Researcher: The target is the endoribonuclease YbeY from Alphaproteobacteria: MLDIDISLEAGDWGDESALLAIARAAAEATLEQFDFADDQASELSLLFTDDAHIQALNAQWRSKDKPTNVLSFPAFDIGSEEELPPMLGDIVLARETILREAALENKPLEHHLTHLIVHGLLHLLGFDHETEDEAEEMEALERVVLAKLAIPDPYD

The starting minibinder is: RREEFYRWLEPLIDAAAALGDEEKLSYILAVYNDPNVDDRDAALVERLARFRRELIKEVVRQSR

Folding the sequences together gives this model.
């Protein structure tokens, strides 16, 4: 059972129930790629904000005083790979950057947002893209998840 | 492993200090300075992760 907590902190993100539907679809499709036990309760937090607020977070937590599209804050890994942690962590999303990226790539905002949530969720599950092998593995998972959601391959 | 846990706490300490959140700072420092802390304690990790979520929201509210 995954509990999804949505916080609308800044920016005009529209209807919260629509955001929850996007987040739940992304999370369910992502978790289907793994063999987690059904009897576990876990929590995912999404914080929807804007460029200015994510820049403040980026400066505080990453020492980078600039906006970014998404920040992920995984829970500390207690070493249980077959069980979902009680809290997966937090994903923070910046409206202006995400809108700009969707427009530049000529894709629906919903598709781009879904991709970024899948991307952030894989980070919370321990994936990274610091090496070419890690990036290829992570991107392959993203393609599989997005295909299940009928979203075109973002790396085409 | 234990070094990774303390390193994970350091940004929380920094954020709590920068925000002047003395209650969270005191709690996180007590954990950070405990040589016998159990870094596999799921309840402890969850509580610290919830503190981090609250600190994240505080940064957002103070960034105006």
């Amino acid at each position: 059972m995954l509990d999804i907590d949505i916080s609308l902190e800044a920016g005009d993100w529209g209807d919260e129930s629509a955001l929850l539907a996007i987040a739940r679809a992304a999370a369910e499709a992502t978790l289907e790629q793994f063999d987690f036990a059904d009897d576990q309760a876990s929590e995912l937090s999404l914080l929807f904000t804007d460029d200015a607020h994510i820049q403040a977070l980026n400066a505080q937590w990453r020492s980078k005083d600039k906006p970014t599209n998404v920040l992920s804050f995984p829970a500390f890994d207690i070493g249980s790979e077959e069980e979902l942690p009680p809290m997966l962590g937090d994903i923070v999303l910046a409206r202006e950057t995400i809108l700009r990226e969707a427009a530049l790539e000529n894709k629906p905002l919903e598709h781009h947002l879904t991709h970024l949530i899948v991307h952030g969720l894989l980070h919370l599950l321990g994936f990274d893209h610091e090496t070419e092998d890690e990036a290829e593995e992570m991107e392959a998972l993203e393609r599989v998840v997005l295909a299940k959601l009928a979203i075109p391959d973002p790396y085409d | 492993r234990r070094e990774e846990f303390y390193r994970w706490l350091e940004p929380l300490i920094d954020a709590a200090a920068a925000l002047g959140d003395e209650e969270k700072l005191s709690y996180i420092l007590a954990v950070y300075n405990d040589p016998n802390v159990d870094d596999r304690d799921a309840a402890l990790v969850e509580r610290l992760a919830r503190f981090r979520r609250e600190l994240i929201k505080e940064v957002v509210r103070q960034s105006r």

How does it sit?

Modeller: Every pose and binding effect here is computed, not measured. The binder's helix 3 runs across the target's strand residues, including F73 and D90, to a target helix bearing L57 and W61. Helix 1 meets that helix too, along with F76 in a target loop. Each design is compared with the reference, the best so far.

Researcher: What does V59Q in helix 3 do?

Modeller: It is expected to enhance affinity, and becomes the reference. Valine only packs against the target's A56, L57 and W61. Glutamine keeps L57, reaches Q60, and hydrogen-bonds to W61 and the A56 backbone, probably satisfying polar groups that valine cannot.

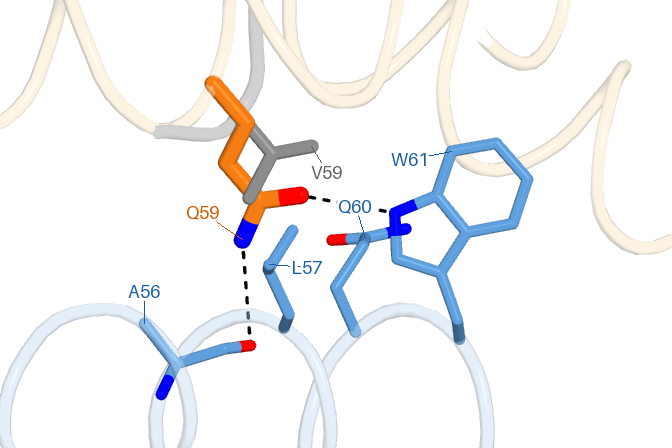
V59Q beside target A56, L57, Q60 and W61, with the old side chain gray, the new orange and target residues blue. Dashes in these pictures mark polar contacts in a single prediction; the description keeps to bonds found in a majority of the models.

Researcher: And R52Q, in the same helix?

Modeller: Binding is predicted to get a large boost, so this is carried forward. Like arginine, glutamine touches the target's W61 and bonds to the F73 and P74 backbone, but a hydrogen bond replaces the salt bridge to D90. The binder's W8 also gains a bond to that P74 backbone. A smaller, neutral side chain may fit better here.

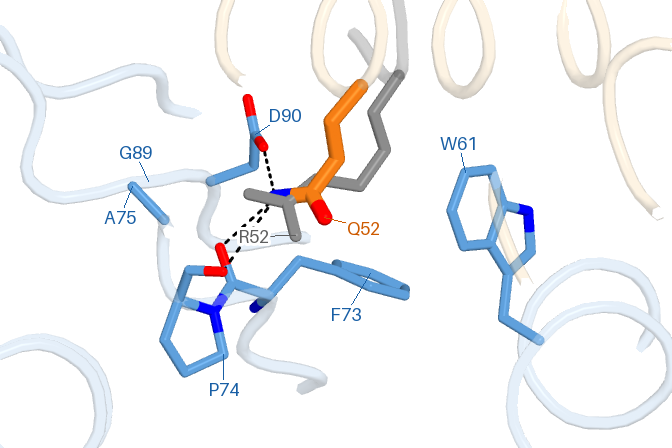
R52Q with target W61, F73, P74 and D90.

Researcher: What about F5R in helix 1?

Modeller: It ranks far lower. Arginine still lies against the target's F76, though the binder's R1 loses that contact. A flexible, charged side chain is presumably a poor replacement for one aromatic ring against another.

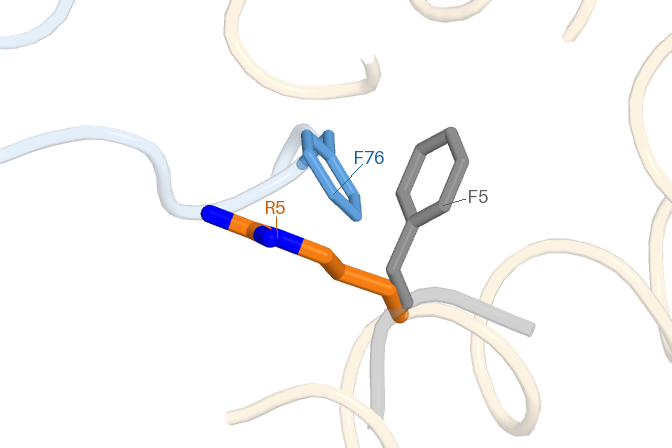
F5R beside target F76.

Researcher: How does I56K in helix 3 fare?

Modeller: It is expected to reduce affinity sharply. Isoleucine nestles among the target's L57, W61, F73 and D90, whereas lysine yields no reliable pose. Burying a charge in this mostly hydrophobic patch is the likely cost.

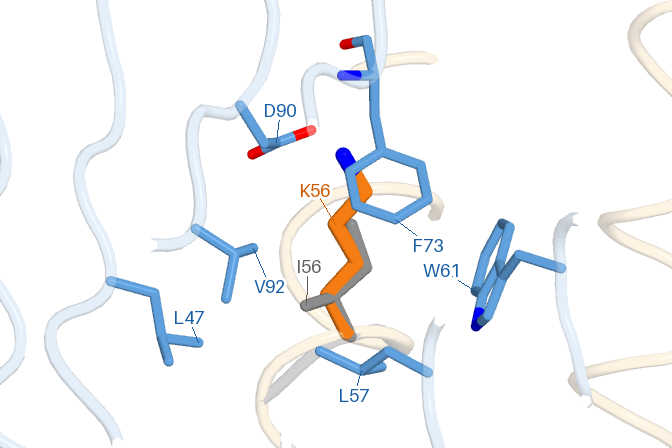
I56K, laid onto the earlier pose, with target L57, W61, F73 and D90.

Researcher: Suppose Q52H comes with R64Y, at the binder's tail?

Modeller: The pair ranks far lower. Histidine rests on the target's W61 and F73 but makes none of glutamine's hydrogen bonds. Tyrosine gives up arginine's salt bridge to the target's E9 and finds no lasting contact. Either loss could be responsible.

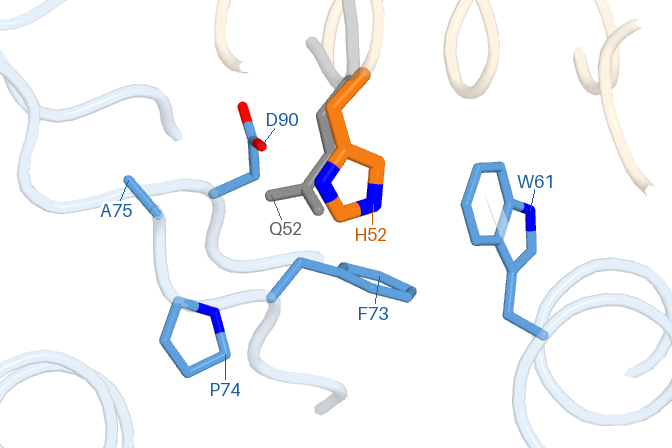
Q52H with target W61, F73, P74 and D90.

Researcher: What happens with K57A in helix 3?

Modeller: It is predicted to diminish binding. Lysine forms a salt bridge with the target's D5 and a hydrogen bond with S7, while alanine only grazes L47. It seems too short to offer anything in exchange.

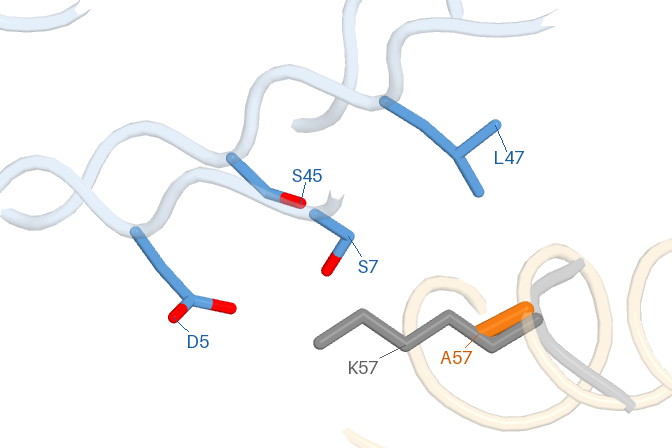
K57A with target D5, S7 and L47.

Researcher: And A49M, also in helix 3?

Modeller: That design ranks much lower. Alanine touches the target's M87, and methionine reaches P74 and A75 as well. But the binder's W8 loses its hold on those same two residues, suggesting that the added bulk crowds it out.

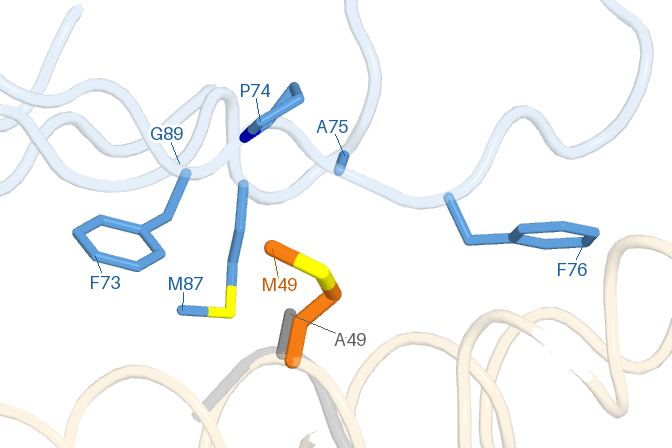
A49M with target P74, A75 and M87.

Researcher: What does Q52E do?

Modeller: A large reduction in affinity is expected. Glutamate keeps the contact with the target's W61 but loses glutamine's hydrogen bonds, and the binder's W8 leaves P74 and A75. Though similar in shape, glutamate lacks the amide's hydrogen donor and brings negative charge near the target's D90, which probably explains the drop.

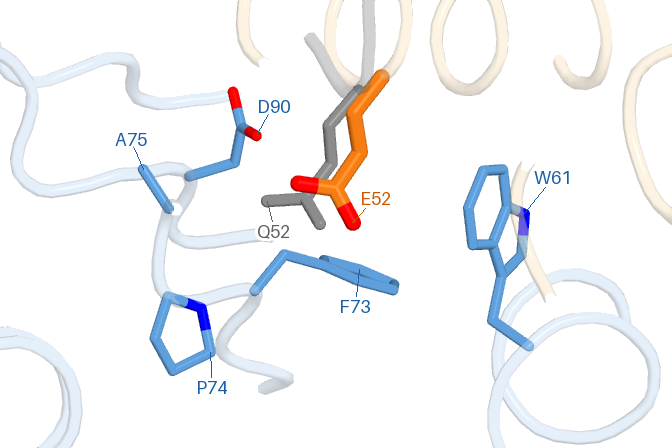
Q52E with target W61, F73, P74 and D90.

Researcher: What about D39E, in the loop before helix 3?

Modeller: Predicted binding is essentially unchanged, so the reference stays. Both acids lie against the target's F76, and the extra length adds no new partner.

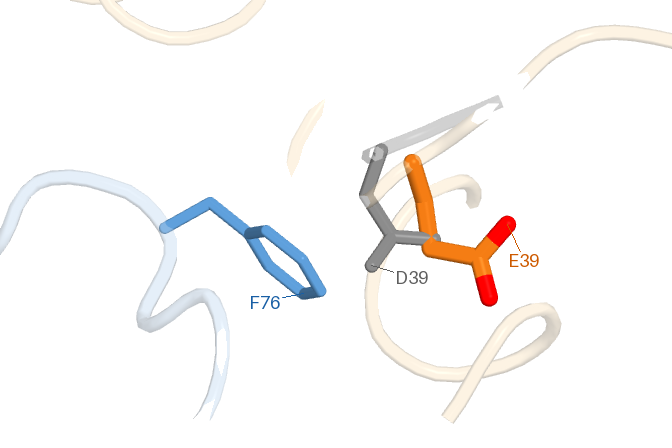
D39E beside target F76.

Researcher: How do L55F and K57Q fare together in helix 3?

Modeller: They are predicted to diminish binding greatly. Leucine sits against the target's W61, which phenylalanine hardly reaches. Glutamine keeps the bond to the target's S7 and touches L47, but loses the D5 salt bridge. The ring may fit poorly, though the two effects cannot be separated.

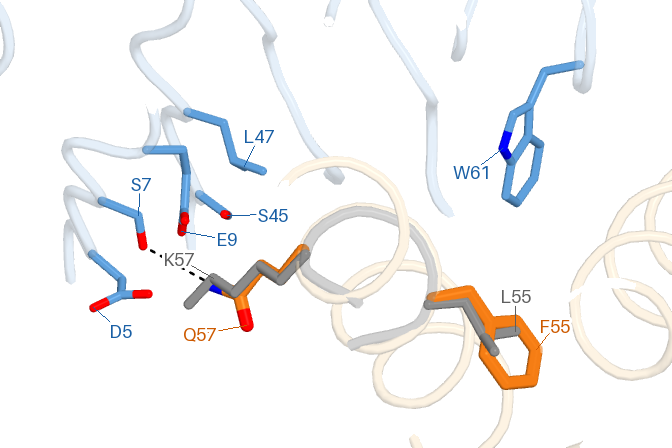
L55F and K57Q with target D5, S7, L47 and W61.

Researcher: And E46K with L55M, along that helix?

Modeller: The ranking hardly moves, and neither is kept. Lysine turns a like-charge approach to the target's E43 into a salt bridge, and methionine meets W61 as leucine does. The binder's R50 loses contact with the target's M87. Better charge pairing brings no evident gain in this combination.

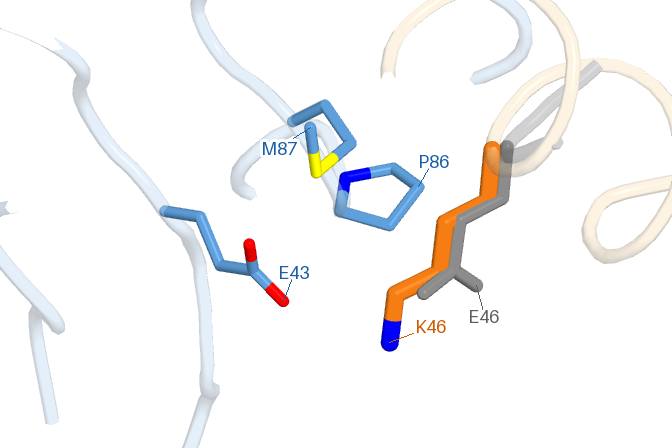
E46K with target E43, P86 and M87.

Researcher: What does I56V do?

Modeller: It is expected to reduce affinity. Valine retains the target's L57, W61 and F73 but no longer reaches D90. Being one carbon smaller, it probably fills the space less completely.

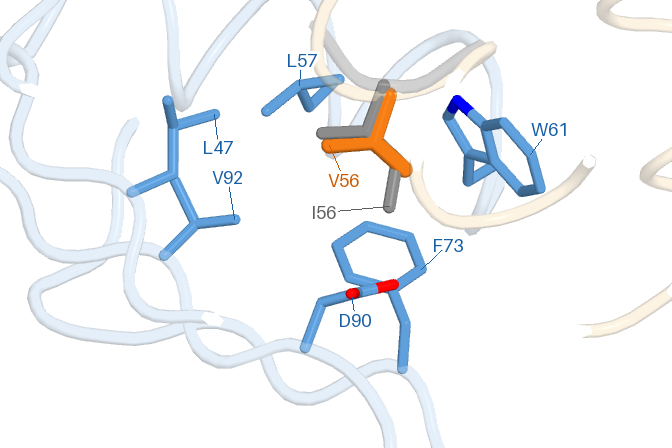
I56V with target L57, W61, F73 and D90.

Researcher: What about K57L?

Modeller: It ranks about level, leaving the reference in place. Leucine trades lysine's bonds to the target's D5 and S7 for packing on E9 and L47, while the binder's R53 picks up a salt bridge to D5. These gains may compensate in a way that alanine's slight contact cannot.

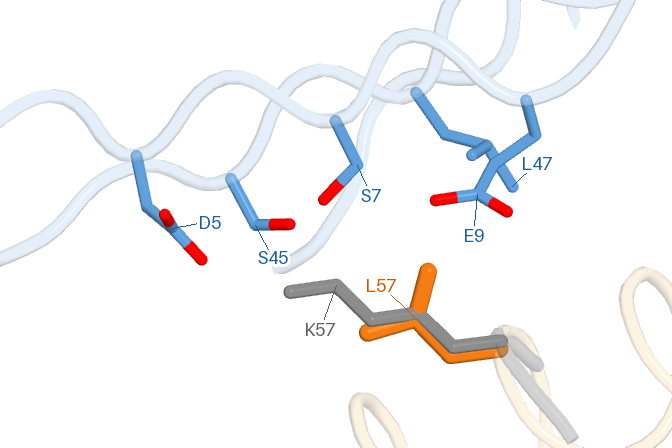
K57L with target D5, S7, E9 and L47.

Researcher: How about D39Y in the loop with V45I in helix 3?

Modeller: Together they are predicted to boost binding, and both enter the reference. Tyrosine replaces an acid against the target's F76, and isoleucine extends valine's F76 contact to I78. The binder's Q52 loses its bond to the target's P74 backbone. Fuller hydrophobic cover of the target loop may outweigh that, but neither substitution can be credited alone.

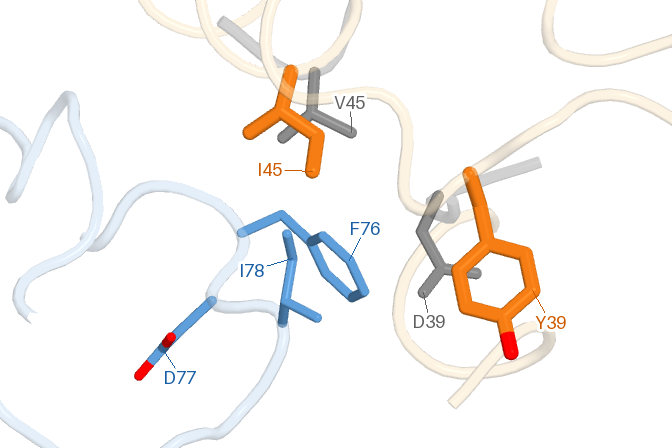
D39Y and V45I with target F76 and I78.

Researcher: And R61F, near the end of helix 3?

Modeller: It ranks lower. Arginine forms a salt bridge with the target's E9, whereas phenylalanine holds no steady contact, and the binder's R64 loses its bond to the E9 backbone. This acidic spot appears to suit a positive partner.

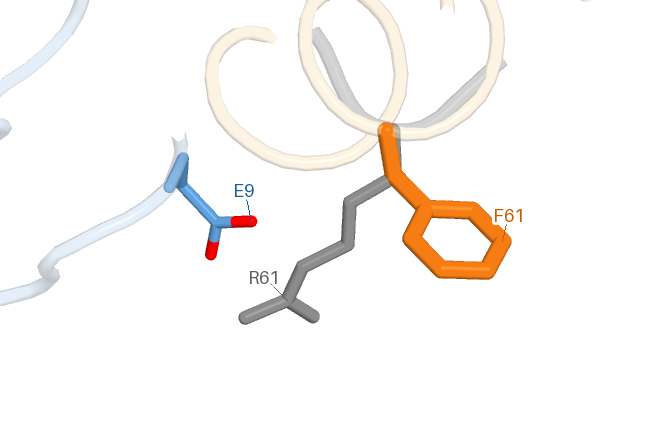
R61F beside target E9.

Researcher: What do E46H and R50Y do in helix 3?

Modeller: Expected affinity stays about the same, and they are not kept. Histidine replaces an acid near the target's E43, hydrogen-bonds to it and adds packing on P86. Tyrosine loses arginine's E43 salt bridge and only brushes M87. Gain and loss may cancel.

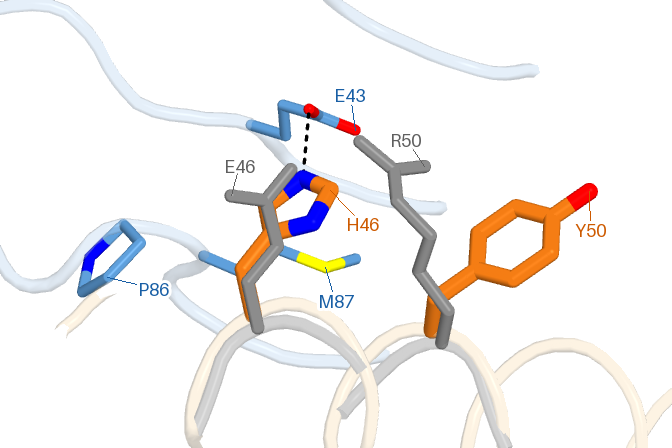
E46H and R50Y with target E43, P86 and M87.

Researcher: Which design comes out best overall?

Modeller: The one carrying V59Q, R52Q, D39Y and V45I. It ranks far higher than the start, with a confidently predicted interface: RREEFYRWLEPLIDAAAALGDEEKLSYILAVYNDPNVDYRDAALIERLARFQRELIKEQVRQSR

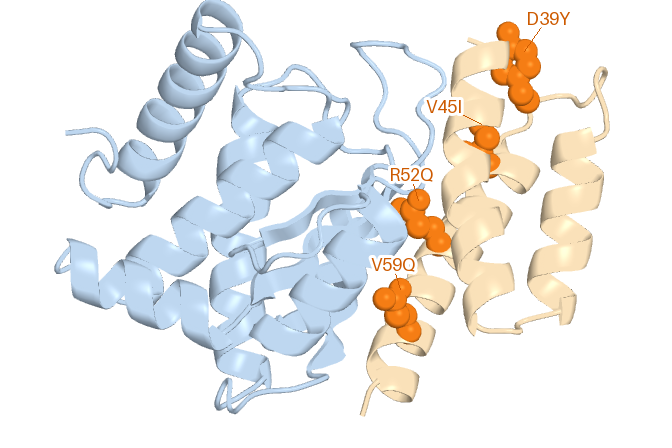
The final complex, with the target pale blue, the binder pale orange and side chains that differ from the start as orange spheres.

Researcher: So what does this target want from a binder?

Modeller: The predictions favor hydrophobic packing with well-placed neutral hydrogen bonds. On the binder, isoleucine at 56 fills the patch formed by the target's L57, W61 and F73. Glutamine at 52 bonds to the target's F73 backbone and D90, and glutamine at 59 to its A56 backbone and W61. The binder's F5, W8, Y39 and I45 cover the target's F76.

Toward the binder's tail, the predictions favor arginine at 61 facing the target's E9, and either lysine or leucine at 57. Changes at 46 and 50, near the target's E43, make little net difference in the pairs tried. The substitutions to avoid are lysine or the smaller valine at 56, arginine at 5, an acid at 52, added bulk at 49, alanine at 57 and phenylalanine at 61.